User: Which surface of the target does this nanobody cover? The target is an archaeal HEPN domain-containing protein.

Target sequence: MCLAEVERCFNKGLLQKRGPSIDLARKSIRQADIFLKDAGKLIDSDMTRMSVLALYNAFFHAARALLFKDGIKERSHFCVARYVESEYVLNNRLDKRFVLFLDSLRDMRHNTQYSLDFVEVDEDLNIIYNTCLEFIGEMKKLIE

Starting nanobody: EVQLVESGGGLVQAGGSLRLSCVASGIILLPHKIAWYRQPPGNERDWVATIKLGGTDYADSVKGRFTVSRDNAKNTLYLQMNSLEPEDTATYYCWDEDSEIWGQGTLVTVSS

Backbone model:
Amino acid sequence: MCLAEVERCFNKGLLQKRGPSIDLARKSIRQADIFLKDAGKLIDSDMTRMSVLALYNAFFHAARALLFKDGIKERSHFCVARYVESEYVLNNRLDKRFVLFLDSLRDMRHNTQYSLDFVEVDEDLNIIYNTCLEFIGEMKKLIE
Amino acid sequence: EVQLVESGGGLVQAGGSLRLSCVASGIILLPHKIAWYRQPPGNERDWVATIKLGGTDYADSVKGRFTVSRDNAKNTLYLQMNSLEPEDTATYYCWDEDSEIWGQGTLVTVSS
Repeated sequence: MCLAEVERCFNKGLLQKRGPSIDLARKSIRQADIFLKDAGKLIDSDMTRMSVLALYNAFFHAARALLFKDGIKERSHFCVARYVESEYVLNNRLDKRFVLFLDSLRDMRHNTQYSLDFVEVDEDLNIIYNTCLEFIGEMKKLIE
Repeated sequence: EVQLVESGGGLVQAGGSLRLSCVASGIILLPHKIAWYRQPPGNERDWVATIKLGGTDYADSVKGRFTVSRDNAKNTLYLQMNSLEPEDTATYYCWDEDSEIWGQGTLVTVSS
């Protein structure tokens, strides 16, 4: 259950309460925009492994904006996803698919860095890119 | 609402091939962890294969004979089954791990 997972994150200090900052939230969104722009160039250049890393970072920094807005410091990427799921998806403030993409990309990033058998998925990369653009748009709305 | 609908089952002779489809609605398949399972007559459901973003995995009994693929435009998962054996006779199901939804299944019968 995702509520139990986010509670464990706080209990283990992998999420910590901090002072909220809209300024840091906006900076995080700008980082997401930069990573997404980089991902687009990497996809266009057939640099698949690097594009996966850039796409994940774009998603991650977009999600992290909500943590900055809410005054949460993360020490685990897994716990960022759990926080967003618990506080936004389950409260019908964000479509579930965005957290599923975030989780899936985290796993795919690991395979890109460590797997000897990584396989290219160019069609998937374009769909992921467009989904990330949409996600950043939703994050901009949510932090206002 | 999430729905998975399998099709493509039927009667095929040993050594033959068959392609199963799993059409999804209510979700976009791409980020989902989807598995194929099969239930031989009178037995429990057995894991066959899983597809997720960036990878696939297969049960030892089907490696080299079965291939999972995804068509994003049709939001459809495929199971290509080659070199079929009578032991592959089962009802085949797709399972979305993330929504915990099963399809209704499609029967595959492999005759000698």

Model: It covers a largely hydrophobic helical patch formed by the target's Leu100, Phe101, Ser104, Met108, Ile127 and Ile128, with Asp124 on an adjoining loop. Nanobody numbering is sequential, and every mutation is in the nanobody. All structures here are modeled, so each effect on binding is a prediction, not a measurement.

User: What does Pro31→Gln do in CDR1?

Model: It is predicted to be very harmful. Proline rests against the target's Leu100 and Phe101, and its backbone hydrogen-bonds to Ser104. Glutamine yields no reliable pose, suggesting that the compact, rigid ring matters.

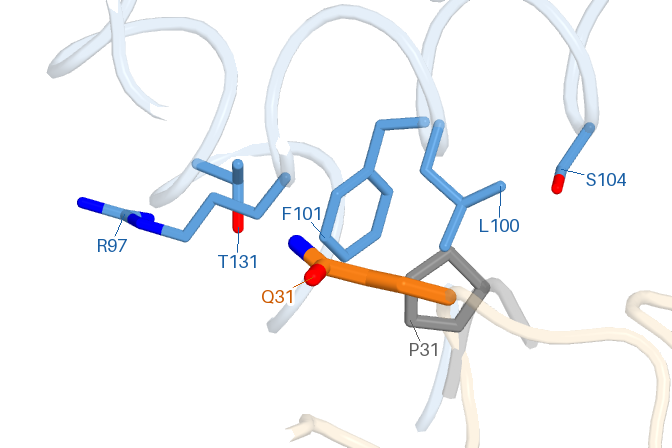
Pro31→Gln overlaid on the earlier pose near target Leu100, Phe101 and Ser104, with old side chains gray, new ones orange and target residues blue. Here and below, any dashes link polar atoms that lie close in one sampled model; a bond that most other predictions lack is treated as absent in the text.

User: And Leu53→Tyr in CDR2 with Asp98→Ile in CDR3?

Model: A large predicted loss. Leu53 lies against the target's Ser104, Met108 and Ile128, and Asp98 against Leu100. The variant cannot be placed confidently, and either mutation could be responsible.

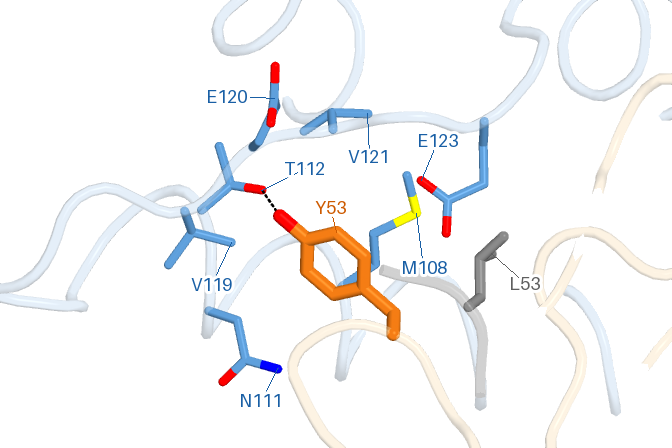
Leu53→Tyr near target Met108, Asn111 and Glu123.

User: What about Pro31→Leu with Leu53→Arg?

Model: These are expected to reduce affinity sharply. No dependable pose emerges. Losing the proline ring and bringing a charge toward the target's Met108 and Ile128 are both plausible causes.

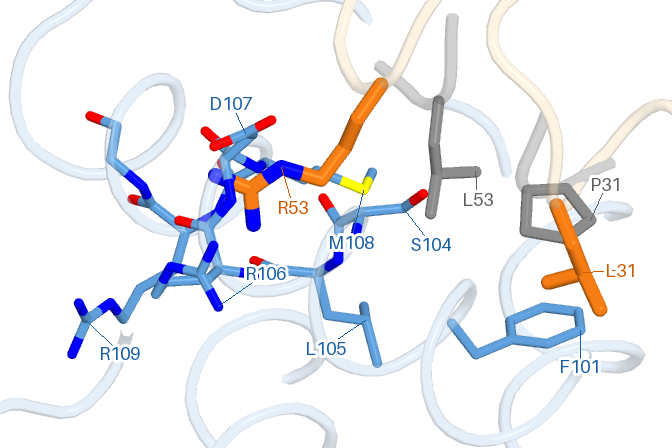
Pro31→Leu and Leu53→Arg overlaid on the earlier pose near target Phe101, Ser104 and Met108.

User: Leu53→Val alone?

Model: It is predicted to be very harmful. Valine keeps the target's Ser104 and Met108 but trades Ile128 for Phe118 as the pose shifts. Nanobody Leu30 picks up Ile128, and Asp98 gains a backbone hydrogen bond to target Lys96. Still, valine seems too short for this site.

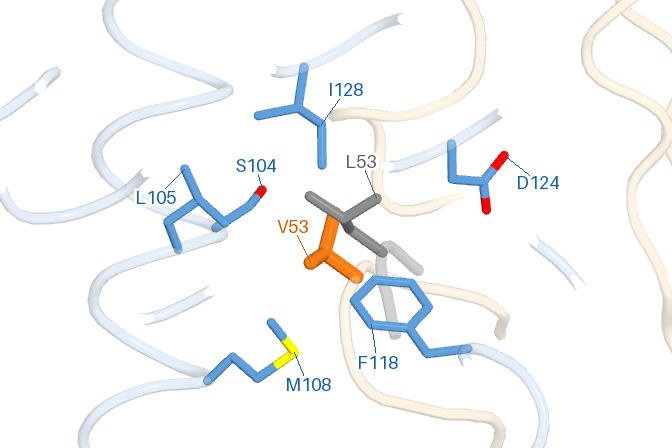
Leu53→Val near target Ser104, Met108, Phe118 and Ile128.

User: How do Ile28→Phe and Leu30→Met fare in CDR1?

Model: They are expected to enhance affinity, and this variant becomes the current lead. Ile28 only grazes the target's Arg97, whereas phenylalanine packs against Phe101 and Ile127. Methionine keeps those same partners and exchanges Asp124 for Ile128. Fuller hydrophobic coverage may explain the gain, though neither mutation is isolated.

The pose also shifts. Nanobody Arg70 moves its salt bridge from target Asp124 to Glu123, and Asn72 loses its hydrogen bond to Asp124. Glu123 also gains contact with nanobody Leu53 and a hydrogen bond to the Gly54 backbone.

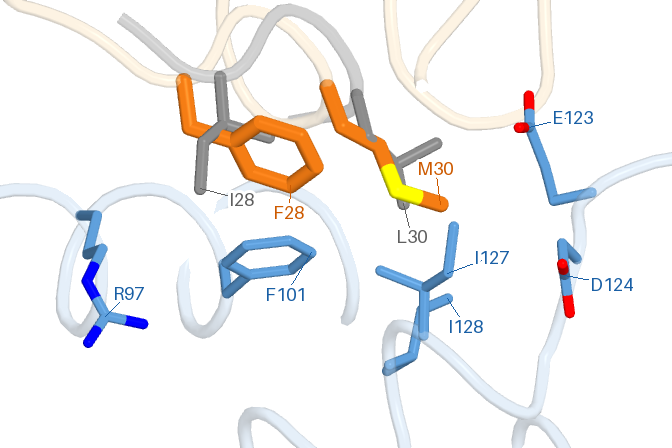
Ile28→Phe and Leu30→Met near target Phe101, Ile127 and Ile128.

User: On that lead, what does Leu53→Met do?

Model: It is predicted to be helpful and is carried forward. Methionine retains the target's Ser104, Met108 and Glu123, gives up Leu105, and reaches Phe101 and Ile128. Its long, flexible chain probably follows the hydrophobic surface better than branched leucine.

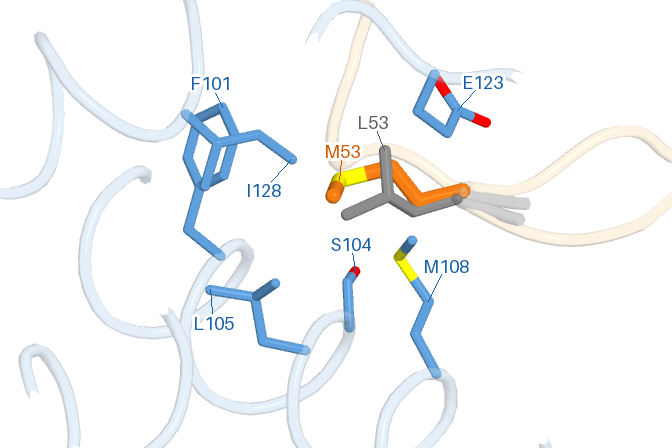
Leu53→Met near target Phe101, Ser104, Met108 and Ile128.

User: Met30→Asn with Gly54→Val?

Model: A large predicted loss, with no trustworthy pose. Asparagine is a polar replacement beside the target's Phe101, Ile127 and Ile128, while valine may strain the backbone that bonds to Glu123.

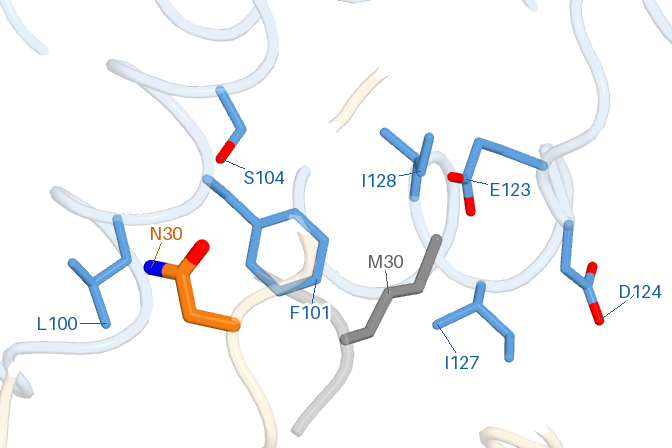
Met30→Asn overlaid on the earlier pose near target Phe101, Ile127 and Ile128.

User: What happens with His32→Val?

Model: Affinity is expected to fall. Histidine covers the target's Leu100, which the shorter valine only brushes, probably weakening the packing. Nanobody Asp98 also swaps its backbone hydrogen bond to target Lys96 for a salt bridge and approaches the like-charged Glu85.

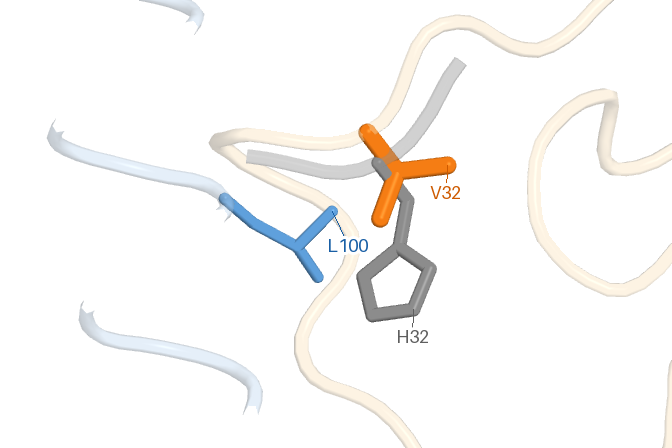
His32→Val beside target Leu100.

User: Pro31→Gly with Lys52→Arg?

Model: The pair is predicted to be harmful. Glycine preserves the backbone bond to target Ser104 but loses the packing on Leu100 and Phe101, the likelier cause. Either residue at 52 scarcely reaches target Glu123, although nanobody Met30 now contacts it.

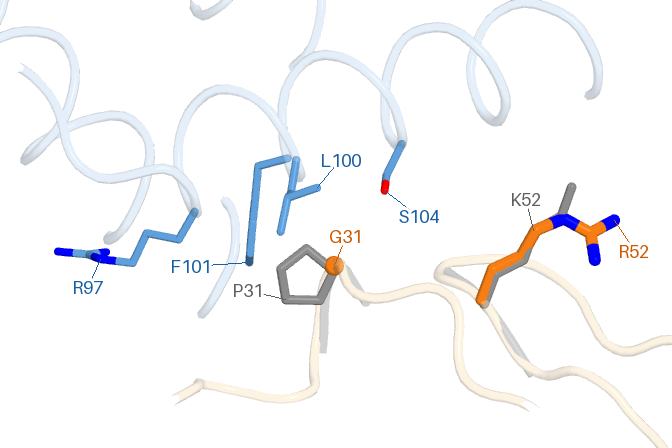
Pro31→Gly and Lys52→Arg, with target Leu100, Phe101 and Ser104.

User: And Met30→Arg with Gly54→Leu?

Model: These are expected to reduce affinity greatly, and the pose becomes uncertain. Arginine puts a charge where methionine meets the target's hydrophobic patch, and leucine adds bulk at the backbone contact with Glu123. Either could be costly.

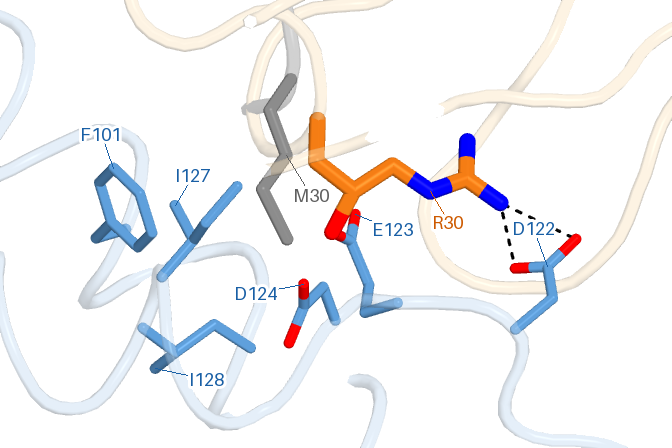
Met30→Arg near target Phe101, Glu123, Ile127 and Ile128.

User: What about Ser99→Glu and Glu100→Lys in CDR3?

Model: A predicted gain, so both join the current lead. Neither original residue touches the target consistently. Glu99 now forms a salt bridge with target Lys96, while nanobody Lys100 has no lasting partner. The bridge is the visible explanation, but an indirect contribution from the lysine remains possible.

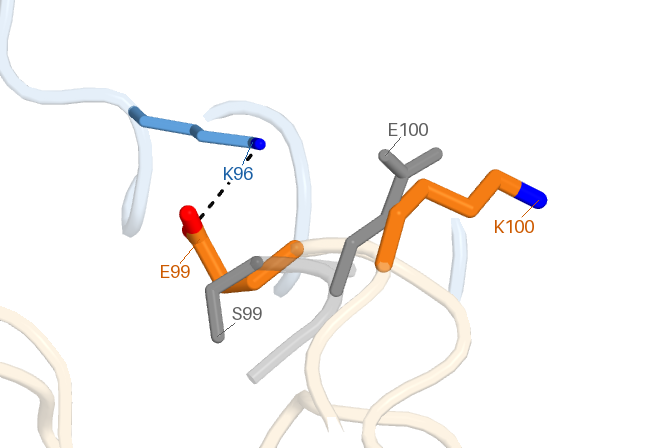
Ser99→Glu and Glu100→Lys, with target Lys96.

User: Asp98→Arg with Glu99→Tyr?

Model: This variant is predicted to be very harmful. Tyrosine forfeits the salt bridge to target Lys96. Arginine keeps Leu100 and pairs with the target's Glu85 and Asp103, but loses the backbone bond to Lys96 and sits near the positive charges of Arg82 and Lys96. Those costs apparently outweigh the new bridges and nanobody Met53's added contact with target Leu105.

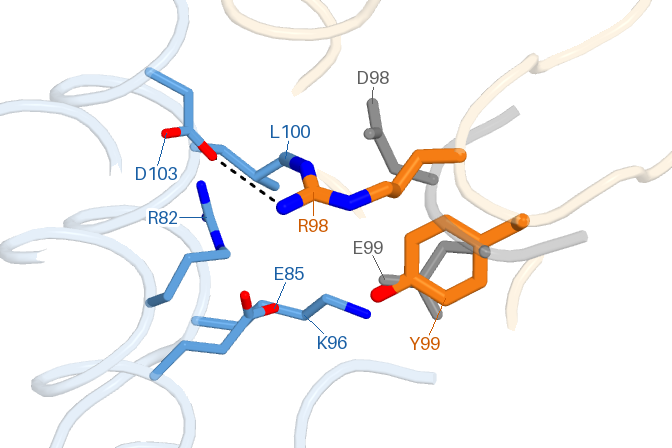
Asp98→Arg and Glu99→Tyr near target Arg82, Glu85, Lys96 and Asp103.

User: Gly54→Lys by itself?

Model: It is expected to reduce affinity substantially. Lysine lies against target Met108, but the backbone bond to Glu123 disappears, as do that glutamate's contacts with nanobody Met53 and Arg70. Nanobody Met30 and Asn72 engage Asp124 instead. A bulky side chain here seems incompatible with the grip on Glu123.

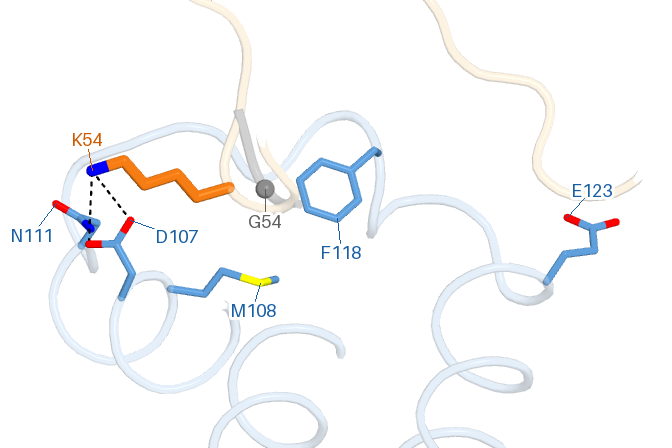
Gly54→Lys near target Met108 and Glu123.

User: Phe28→Tyr with Pro31→Tyr?

Model: The predicted loss is large, and no convincing pose forms. One tyrosine adds a hydroxyl near the target's Phe101 and Ile127, and the other may crowd Leu100 and Phe101. Their effects cannot be separated.

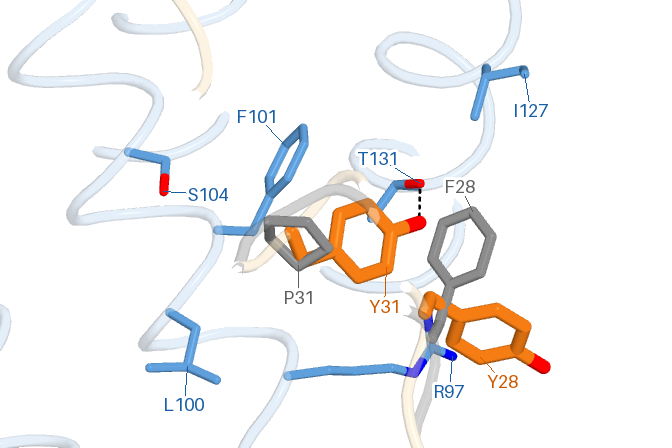
Phe28→Tyr and Pro31→Tyr near target Leu100, Phe101 and Ile127.

User: Pro31→Leu with Asp98→Tyr?

Model: Together they are predicted to be very harmful. Both original residues contact target Leu100, and Asp98's backbone bonds to Lys96. Larger side chains may not fit there, but without a reliable pose that is only an inference.

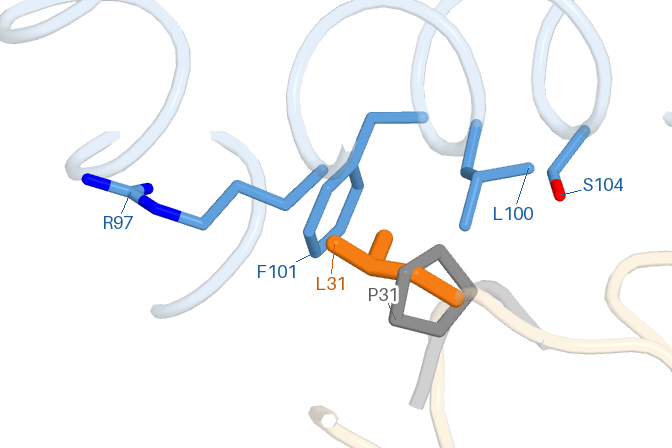
Pro31→Leu overlaid on the earlier pose near target Leu100, Phe101 and Ser104.

User: How about Met53→Phe with Asp98→Gln?

Model: Affinity is expected to drop steeply. Phenylalanine keeps methionine's target partners and adds Leu105, while glutamine stays on Leu100 but loses the backbone bond to Lys96. That bond, the lost negative charge or the rigid ring could matter, though the contacts do not fully explain so large a drop.

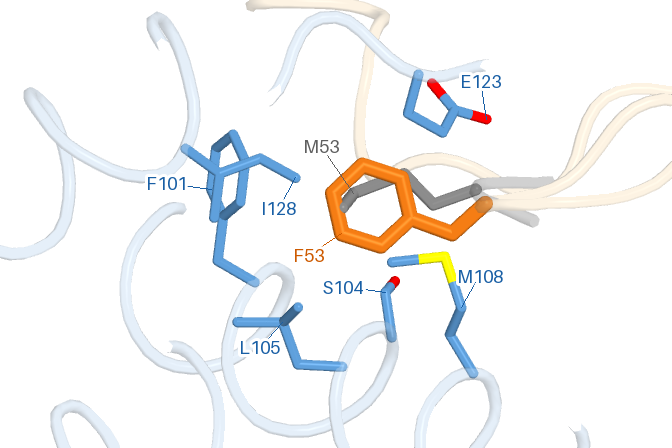
Met53→Phe near target Phe101, Leu105, Met108 and Ile128.

User: Met30→Gln with Met53→Glu?

Model: A large predicted loss, with the nanobody's placement unresolved. Both methionines contact the target's Phe101 and Ile128, where polar replacements are probably costly to bury. Glutamate may also be repelled by target Glu123.

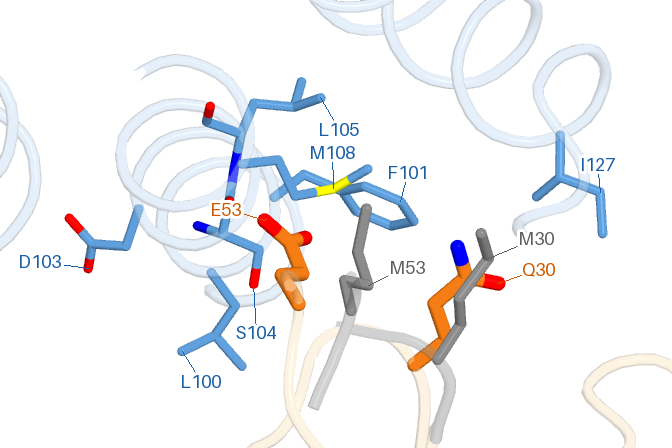
Met30→Gln and Met53→Glu overlaid on the earlier pose near target Phe101, Met108 and Ile127.

User: And Phe28→Leu with Asp98→Glu?

Model: They are predicted to be harmful. Leucine holds on to target Phe101 but no longer reaches Ile127. Glutamate preserves aspartate's contacts with Lys96 and Leu100, so the smaller side chain at 28 is the likelier cause.

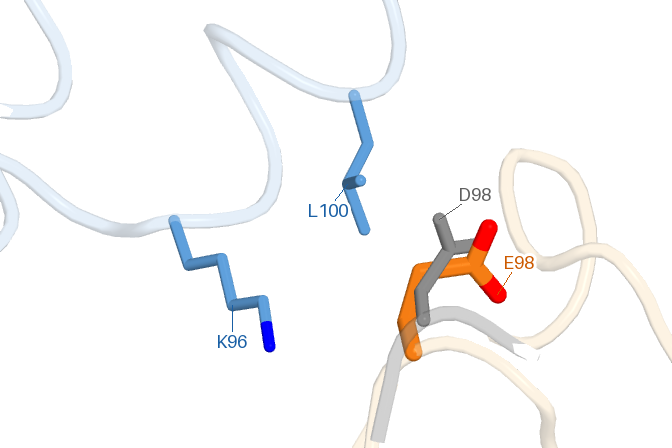
Asp98→Glu beside target Lys96 and Leu100.

User: Which design is best overall?

Model: The one carrying Ile28→Phe, Leu30→Met, Leu53→Met, Ser99→Glu and Glu100→Lys. Its interface is modeled confidently, and it is expected to bind far better than the starting nanobody.

Final sequence: EVQLVESGGGLVQAGGSLRLSCVASGIFLMPHKIAWYRQPPGNERDWVATIKMGGTDYADSVKGRFTVSRDNAKNTLYLQMNSLEPEDTATYYCWDEDEKIWGQGTLVTVSS

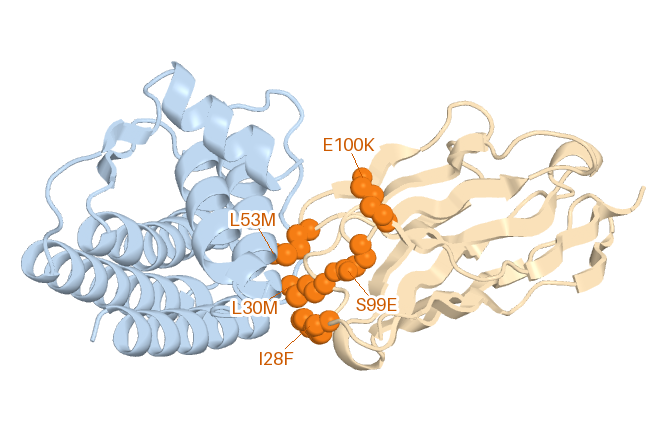
The final complex, with the target pale blue, the nanobody pale orange and side chains that differ from the start as orange spheres.

User: So what does this target want from a binder?

Model: The predictions favor hydrophobic coverage of the target's Phe101, Ile127 and Ile128, supplied by an aromatic Phe28 and flexible methionines at 30 and 53, with Met53 also reaching Met108. Compact Pro31 fits against the target's Leu100 and Phe101 while its backbone bonds to Ser104, and His32 helps cover Leu100.

At the edges, they favor Gly54 and Arg70 holding target Glu123, and acidic residues at 98 and 99 facing target Lys96, the first bonding through its backbone and the second through a salt bridge.

They disfavor replacing Pro31 or Gly54 and shortening the side chains at 32 or 53. With less certainty, because those mutations come in pairs, they also disfavor polar or charged residues at 30 and 53, a smaller residue at 28, and removing the negative charges near Lys96.